# Nanobody substitutions at a tryptophan-bearing loop of an eL8/eL30/eS12/Gadd45 domain

A tryptophan, set in a loop among acidic residues, is the most distinctive feature of this site. The target is a ribosomal protein eL8/eL30/eS12/Gadd45 domain-containing protein, and the binder is a 126-residue nanobody. All structures and outcomes described here are model predictions, not experimental results.

Target sequence: MPGNILFALSLCRKAGALVMGFDSVKDSVGKGKAQLVLCAGDLSEGTRRRVGAFCEDWVEVADLPETQFALAQISKKTTGVFAVTDPELAKLCRKNLAAQAANQKEERPCQ

Starting nanobody: QVQLQESGGGLVQAGGSLRLSCAASGGTFSRYVMAWFRQAPGKAREFAAGISLRGRSTDYEDSVKGRFTISRDNAKNTMYLQMNSLKPEDTAVYYCAAVRSLRRQQVRSEEEYSYWGKGTQVTVSS

Folding the sequences together gives this model.
């Protein structure tokens, strides 16, 4: 359903705007293409710290509740680091992530 | 959708100091790269200083480096510009600007910034 991050990421992939994997995301940030970086909820602390380091406090990093396993339905491989390169799709990702977090806090399912 | 409001402008003699503030409301301030731009009479608006999301990195236009200090207090949703050793050439309207993220090389480019304050006048008399 619209309003969750997995849906937004699938749209990013279909549009060719989703970069997947630690090295590819680092390269995208270094080339100035990444608009938003996203990290899986089960990413190791060491890897998460390395992501923060290459973003250099200039590129936003969002931590996802989803595990790398759950995200594999989008990436088709186990990876915990993603970037969105399209500004409007990054906006959608932020919106859906916020909406998803709000629904999980309310304990009343949104139909 | 952050809203920005500058304050602290005014008239000051050359050699003096001023501290500008940019208060942010709406949205989460710590998610924004922030900058000060300035526009002198009859000139294009130009970059003065920029600061990263948590303030770990800054950038300064050459003419203000060493005299201006940009800082931020994310708990107070406020960015500052401390301006020392002011010169008549610093006379301008100063604008605060914000954007969710950018690469470092884009920090000086005004077209990358999505949200702007209305500006505050700084006048430095000789």
């Amino acid at each position: 359903m619209p309003g969750n991050i997995l849906f937004a990421l699938s749209l990013c992939r279909k549009a060719g705007a989703l970069v997947m994997g630690f090295d590819s995301v680092k390269d995208s940030v270094g080339k100035g293409k990444a608009q938003l970086v996203l990290c899986a909820g089960d990413l190791s602390e060491g890897t998460r710290r390395r992501v923060g380091a290459f973003c250099e406090d200039w590129v936003e990093v969002a931590d996802l509740p989803e595990t790398q396993f759950a995200l594999a339905q989008i990436s088709k491989k186990t990876t915990g680091v993603f970037a969105v390169t399209d500004p409007e799709l990054a906006k959608l990702c932020r919106k859906n992530l916020a909406a998803q977090a709000a629904n999980q806090k309310e304990e009343r399912p949104c139909q | 959708q952050v809203q920005l409001q500058e304050s602290g402008g005014g008239l000051v003699q050359a050699g003096g100091s001023l501290r500008l503030s940019c208060a942010a409301s709406g949205g989460t301030f710590s998610r924004y790269v922030m900058a000060w731009f300035r526009q002198a009479p009859g000139k294009a608006r130009e970059f003065a200083a920029g600061i990263s999301l948590r303030g770990r990195s800054t950038d300064y236009e050459d003419s203000v480096k060493g005299r201006f200090t940009i800082s931020r207090d994310n708990a107070k949703n406020t960015m500052y510009l401390q301006m020392n050793s002011l010169k008549p050439e610093d006379t301008a309207v100063y604008y605060c600007a914000a954007v969710r993220s950018l690469r470092r090389q884009q920090v000086r480019s005004e077209e990358e910034y999505s949200y702007w304050g209305k500006g505050t006048q700084v006048t430095v008399s000789s």

Numbering is sequential along each chain and follows no antibody scheme. Initially, CDR2 hydrogen-bonds to target Asp57, all three CDRs touch target Trp58, and binder Arg31 forms a salt bridge with target Glu60. Every substitution is in the binder, and each mutant is compared with its parent, the best design up to that point.

## S57F, R100Y and V107D

For this binder, S57F, R100Y and V107D together are predicted to hinder binding. In the parent, Ser57 (CDR2) and Val107 (CDR3) lie against target Trp58, while Arg100 (CDR3) sits near the like-charged target Arg94. The mutant has no reliable pose. A carboxylate may be a poor replacement for valine beside the indole ring, but the substitutions cannot be separated.

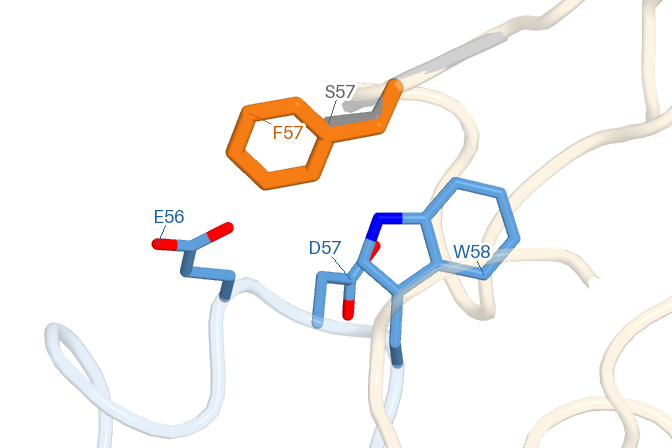
S57F near target Glu56, Asp57 and Trp58, with the mutant overlaid on the parent's pose (old side chain gray, new orange, target residues blue). Here and below, any dashes link polar atoms that lie close in one sampled model; the description keeps to bonds found in a majority of the models.

## S57R

For S57R, the predicted outcome is a gain of affinity. Serine touches only target Trp58, whereas arginine keeps that contact and also reaches target Glu56. A long, positive side chain plausibly suits an aromatic ring in acidic surroundings. Elsewhere, binder Arg31 settles against target Glu60 and Arg94, and binder Ser101 loses its hydrogen bond to the target Gln35 backbone. This mutant becomes the parent.

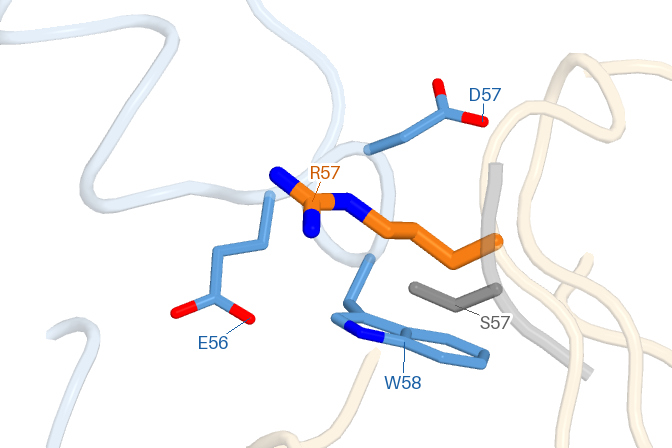
S57R with target Glu56, Asp57 and Trp58.

## R31E, G55H and R56K

Combining R31E, G55H and R56K is expected to make a much looser binder than the parent. Glutamate at CDR1 position 31 replaces the salt-bridge partner of target Glu60 with a like charge. In CDR2, Gly55 and Arg56 bond to target Asp57 through their backbones, in a turn that may need glycine's flexibility. The mutant cannot be placed with confidence, so both explanations remain inferences.

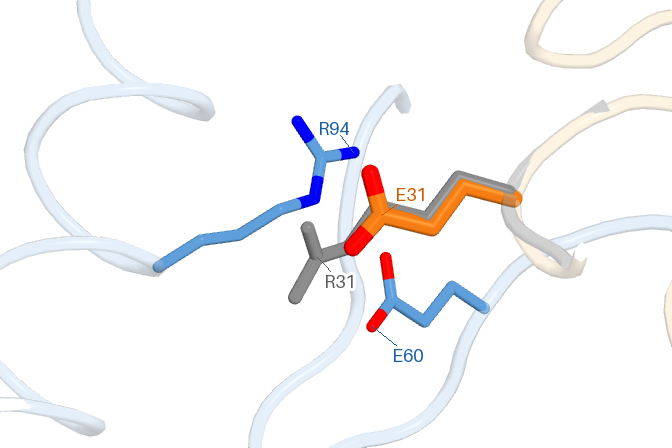
R31E near target Glu60 and Arg94, with the mutant overlaid on the parent's pose.

## V33F

When binding is modelled for V33F, the substitution hurts it severely. Val33 of CDR1 rests against target Trp58, and with phenylalanine no dependable complex emerges. Both side chains are hydrophobic, which suggests that the space beside the tryptophan is too small for a ring.

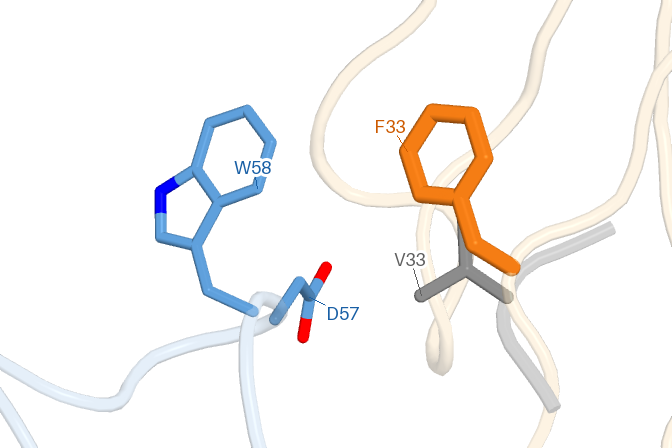
V33F with target Asp57 and Trp58.

## L53V and R56D

In this binder, L53V with R56D strongly hinders predicted binding. Leu53 of CDR2 lies along target Asp57 through Glu60, and both it and binder Arg56 make backbone hydrogen bonds to that aspartate. Valine has less reach, and the new carboxylate would sit close to the target's own. Either could explain why the pose becomes uncertain.

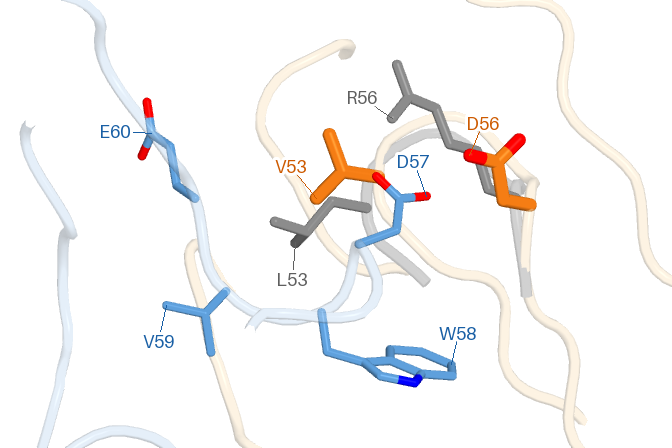
L53V and R56D with target Asp57, Trp58, Val59 and Glu60.

## S52T

The computed outcome of S52T is a loss of affinity. Like serine, threonine at this CDR2 position hydrogen-bonds to target Asp57 and touches both Asp57 and Trp58. The contacts therefore do not explain the loss, although the added methyl group may crowd a tight position.

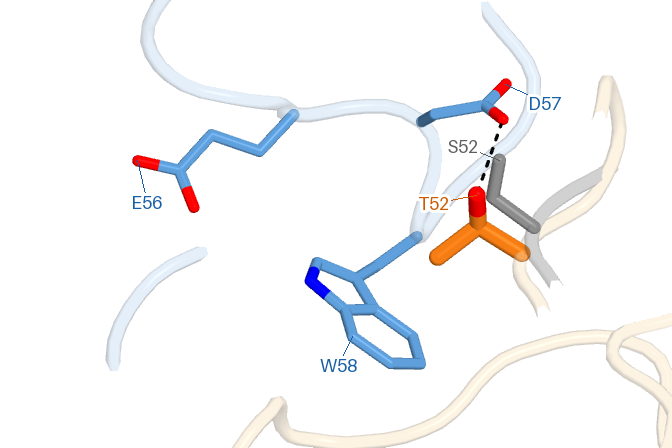
S52T with target Glu56, Asp57 and Trp58.

## S52D and R56D

S52D and R56D together are predicted to give a far looser binder. Both CDR2 positions contact target Asp57 in the parent, and the mutant has no convincing pose. Carboxylates here would be expected to repel the target aspartate, and S52D also removes a hydroxyl able to donate a hydrogen bond to it.

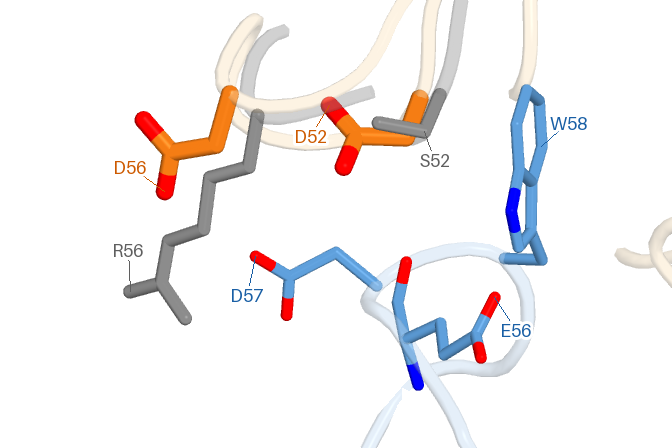
S52D and R56D with target Glu56, Asp57 and Trp58.

## R54D, S101L and L102F

Modelled together, R54D, S101L and L102F hurt binding badly. R54D reverses the charge of a CDR2 residue that forms a salt bridge with target Asp57. In CDR3, S101L removes a hydroxyl that bonds to the target Ala34 backbone, and L102F adds bulk against target Trp58. The complex is no longer well defined, and no single cause can be assigned.

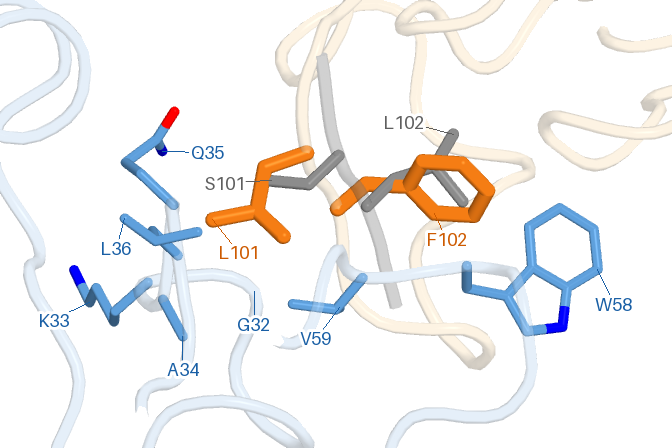
S101L and L102F with target Gly32 through Leu36, Trp58 and Val59.

## S101W

For this binder, S101W is predicted to hinder binding greatly. Ser101 fits close to the target, bonding to the Ala34 backbone and touching Val59. Tryptophan yields no trustworthy pose, probably because its indole cannot fit where the small polar side chain sits.

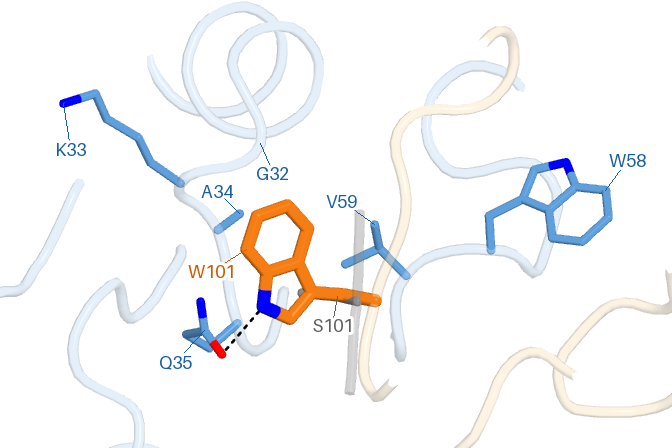
S101W with target Gly32 through Gln35, Trp58 and Val59.

## R56L and S101N

For R56L with S101N, the prediction is essentially no change in affinity. Binder Leu56 retains the backbone hydrogen bond and contact with target Asp57, suggesting that a positive charge is dispensable at this position. Binder Asn101 gives up serine's contacts with target Ala34 and Val59 and leans on target Gln35 instead. The pair is tolerated but is not carried forward.

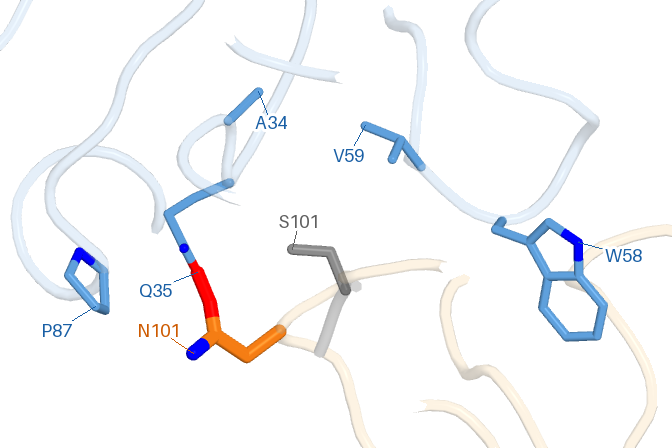
S101N with target Ala34, Gln35, Trp58, Val59 and Pro87.

## S52R

S52R is expected to make the nanobody a much looser binder than its parent. Serine sits against target Asp57 and Trp58, and the arginine mutant cannot be docked reliably. Although its charge complements the aspartate, arginine is much larger. Together with the threonine and aspartate mutants, this suggests that position 52 has little spare room.

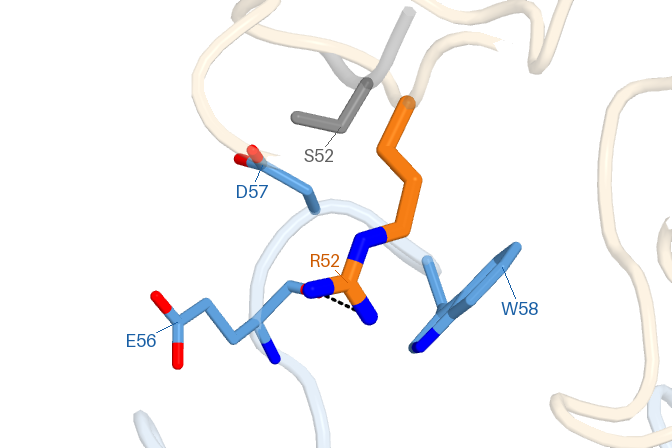
S52R with target Glu56, Asp57 and Trp58.

## I51K and L102V

Evaluated as a pair, I51K and L102V help predicted binding. CDR2 position 51 only grazes target Trp58 with either side chain. In CDR3, Val102 exchanges leucine's packing against Trp58 for a backbone-to-backbone hydrogen bond with it, so the shorter residue may let the main chains pair more readily.

The surrounding contacts also shift. Binder Asp59 meets target Trp58, the binder Ser101 backbone bonds to target Gln35, and binder Arg100 takes over the salt bridge to target Glu60 from Arg31. Neither substitution can be credited alone, and both pass into the new parent.

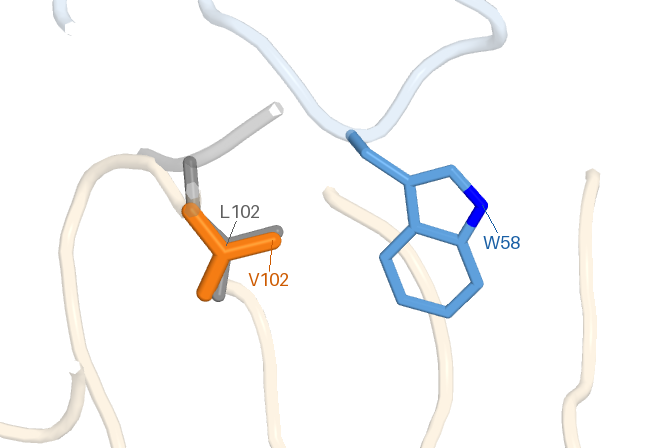
L102V with target Trp58, with the earlier binder overlaid on the new pose.

## R57E and S101L

In this binder, R57E with S101L is computed to hinder binding severely. R57E would put a negative charge beside target Glu56, where arginine also touches Trp58. S101L removes the hydroxyl from a residue that now bonds to the backbones of target Gln35 and Glu60. Either change could account for the lack of a credible pose.

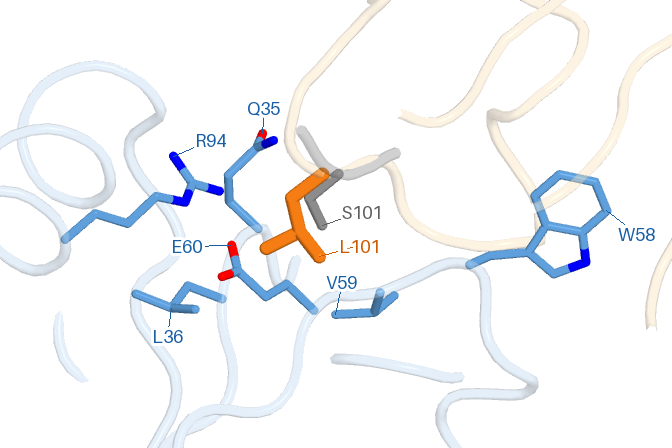
S101L near target Gln35, Leu36, Trp58, Val59, Glu60 and Arg94, with the mutant overlaid on the parent's pose.

## L53R

The predicted outcome for L53R is a loss of affinity. Arginine keeps leucine's contacts with target Asp57 and Glu60 and adds a backbone hydrogen bond to Asp57, but forms no salt bridge. In CDR3, Ser101 loses its backbone bond to target Gln35, Arg103 leaves target Ala34, and Arg104 moves from target Val29 to Trp58. This rearrangement may outweigh the local gain, and the parent is retained.

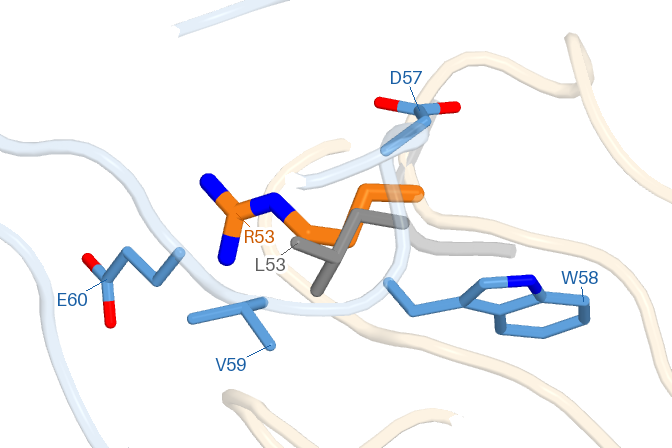
L53R with target Asp57, Trp58, Val59 and Glu60.

## G50A, S52T and L53F

G50A, S52T and L53F together are predicted to make a far looser binder. In the parent, Gly50 skims target Trp58, Ser52 bonds to target Asp57, and Leu53 touches target Asp57 and Glu60. Each substitution enlarges a CDR2 residue, and no clear binding mode remains. Crowding is a plausible cause, given that S52T alone was unfavorable in an earlier parent.

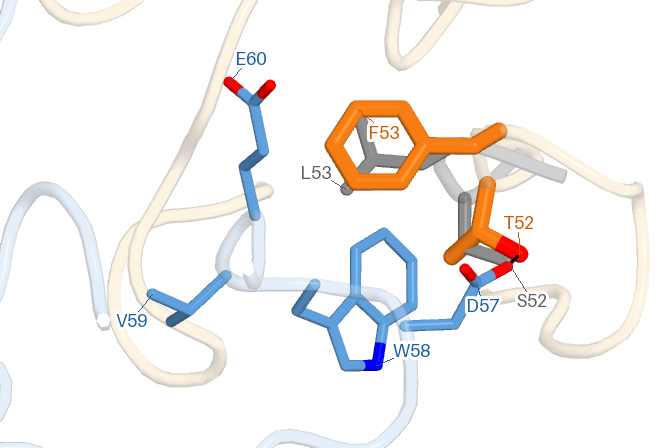
L53F and S52T with target Asp57, Trp58, Val59 and Glu60.

## R54Q and R104H

When R54Q and R104H are modelled together, they hurt binding. Binder Gln54 preserves the backbone bond to target Asp57. The larger contact change is in CDR3, where Arg104 forms a salt bridge with target Glu56, bonds to the target Phe54 backbone and touches target Val29. The shorter, mostly neutral histidine offers only a hydrogen bond to Glu56 and contact with Trp58. This points to R104H as the likelier cause, although it is not isolated.

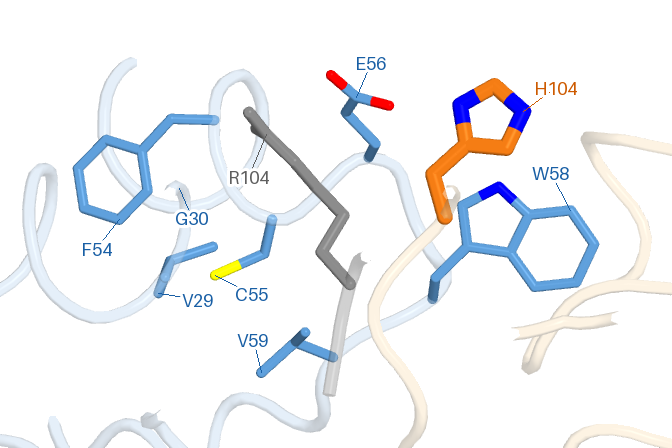
R104H with target Val29, Gly30, Phe54, Cys55, Glu56, Trp58 and Val59.

## S101A, R103K and Q105I

For this binder, S101A, R103K and Q105I jointly hinder predicted binding by a wide margin. Alanine and isoleucine lack the polar groups with which Ser101 bonds to the backbones of target Gln35 and Glu60, and Gln105 to that of target Gly30. Lysine keeps the charge of Arg103 but may not reproduce its broad contact with target Gly32 through Gln35. With the pose unresolved, these CDR3 effects cannot be ranked.

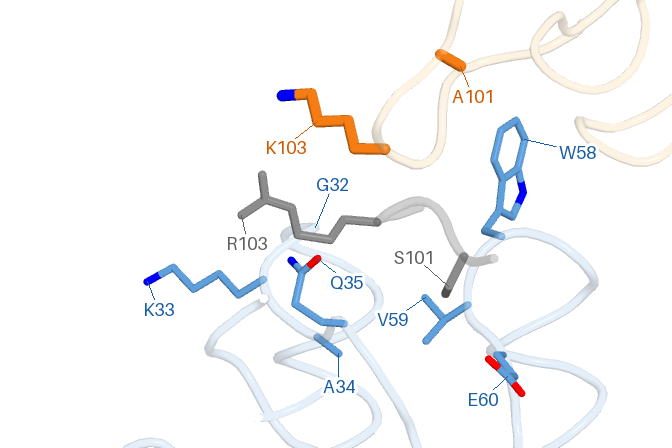
R103K and S101A with target Gly32 through Gln35 and Trp58 through Glu60.

## S114D

For S114D, the computed outcome is no appreciable change in affinity. Ser114 of CDR3 has no persistent contact with the target, whereas aspartate forms a salt bridge with target Lys91. An ion pair at the edge of an interface competes with water, which may explain the lack of benefit. The parent is unchanged.

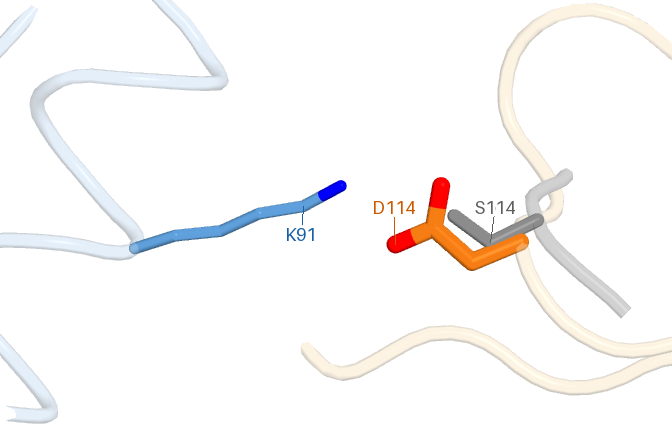
S114D with target Lys91.

## L53R, V99A and S114D

L53R, V99A and S114D together are expected to make a tighter binder than the parent. Binder Arg53 keeps its main-chain pairing with target Asp57 and contact with Glu60, and now also touches Trp58. Binder Asp114 again pairs with target Lys91, while binder Gln105 loses its bond to target Gly30. CDR3 position 99 makes no lasting target contact as either valine or alanine.

In this same parent, L53R alone is unfavorable and S114D alone is neutral, so the gain depends on context. Ala99 may give the loops room to accommodate Arg53, but V99A is not tested alone and the contacts do not settle the question. All three substitutions are kept.

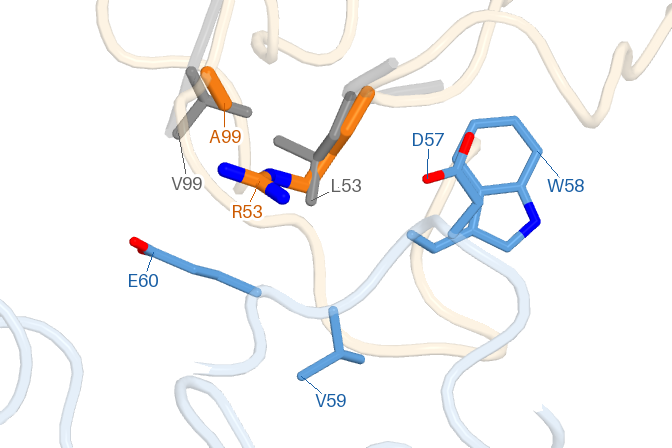
L53R and V99A with target Asp57, Trp58, Val59 and Glu60.

## Final design

The best design overall carries I51K, L53R, S57R, V99A, L102V and S114D. It is predicted to bind far better than the starting nanobody, and its interface is modelled with confidence.

Final nanobody: QVQLQESGGGLVQAGGSLRLSCAASGGTFSRYVMAWFRQAPGKAREFAAGKSRRGRRTDYEDSVKGRFTISRDNAKNTMYLQMNSLKPEDTAVYYCAAARSVRRQQVRSEEEYDYWGKGTQVTVSS

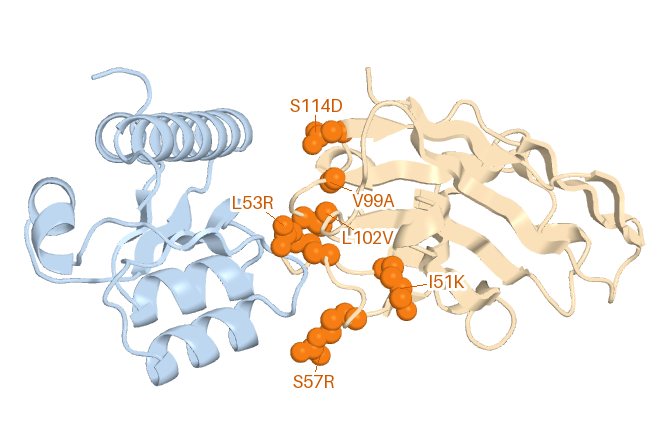
The final complex, with the target pale blue, the binder pale orange and side chains that differ from the start as orange spheres.

## What the predictions favor at this site

The predictions favor a close fit around target Asp57 and Trp58. The aspartate is held by a small hydroxyl side chain at binder position 52 and by the main chain of positions 53 to 56. The tryptophan is met by compact valines at binder positions 33 and 107, arginine at 57, and the backbone of Val102.

Long, positive side chains suit the acidic flanks, with binder Arg57 and Arg104 at target Glu56 and binder Arg100 at target Glu60. Arginine at position 53 is favored only alongside V99A and S114D. Position 101 appears to need a small polar residue, and binder Arg103 covers target Gly32 through Gln35.

The clearest changes to avoid are added bulk at binder positions 33, 52 and 101. Acidic residues facing target Glu56, Asp57 or Glu60 also appear unfavorable, although that evidence comes only from combined substitutions. The peripheral salt bridge to target Lys91 is tolerated but brings no predicted gain by itself.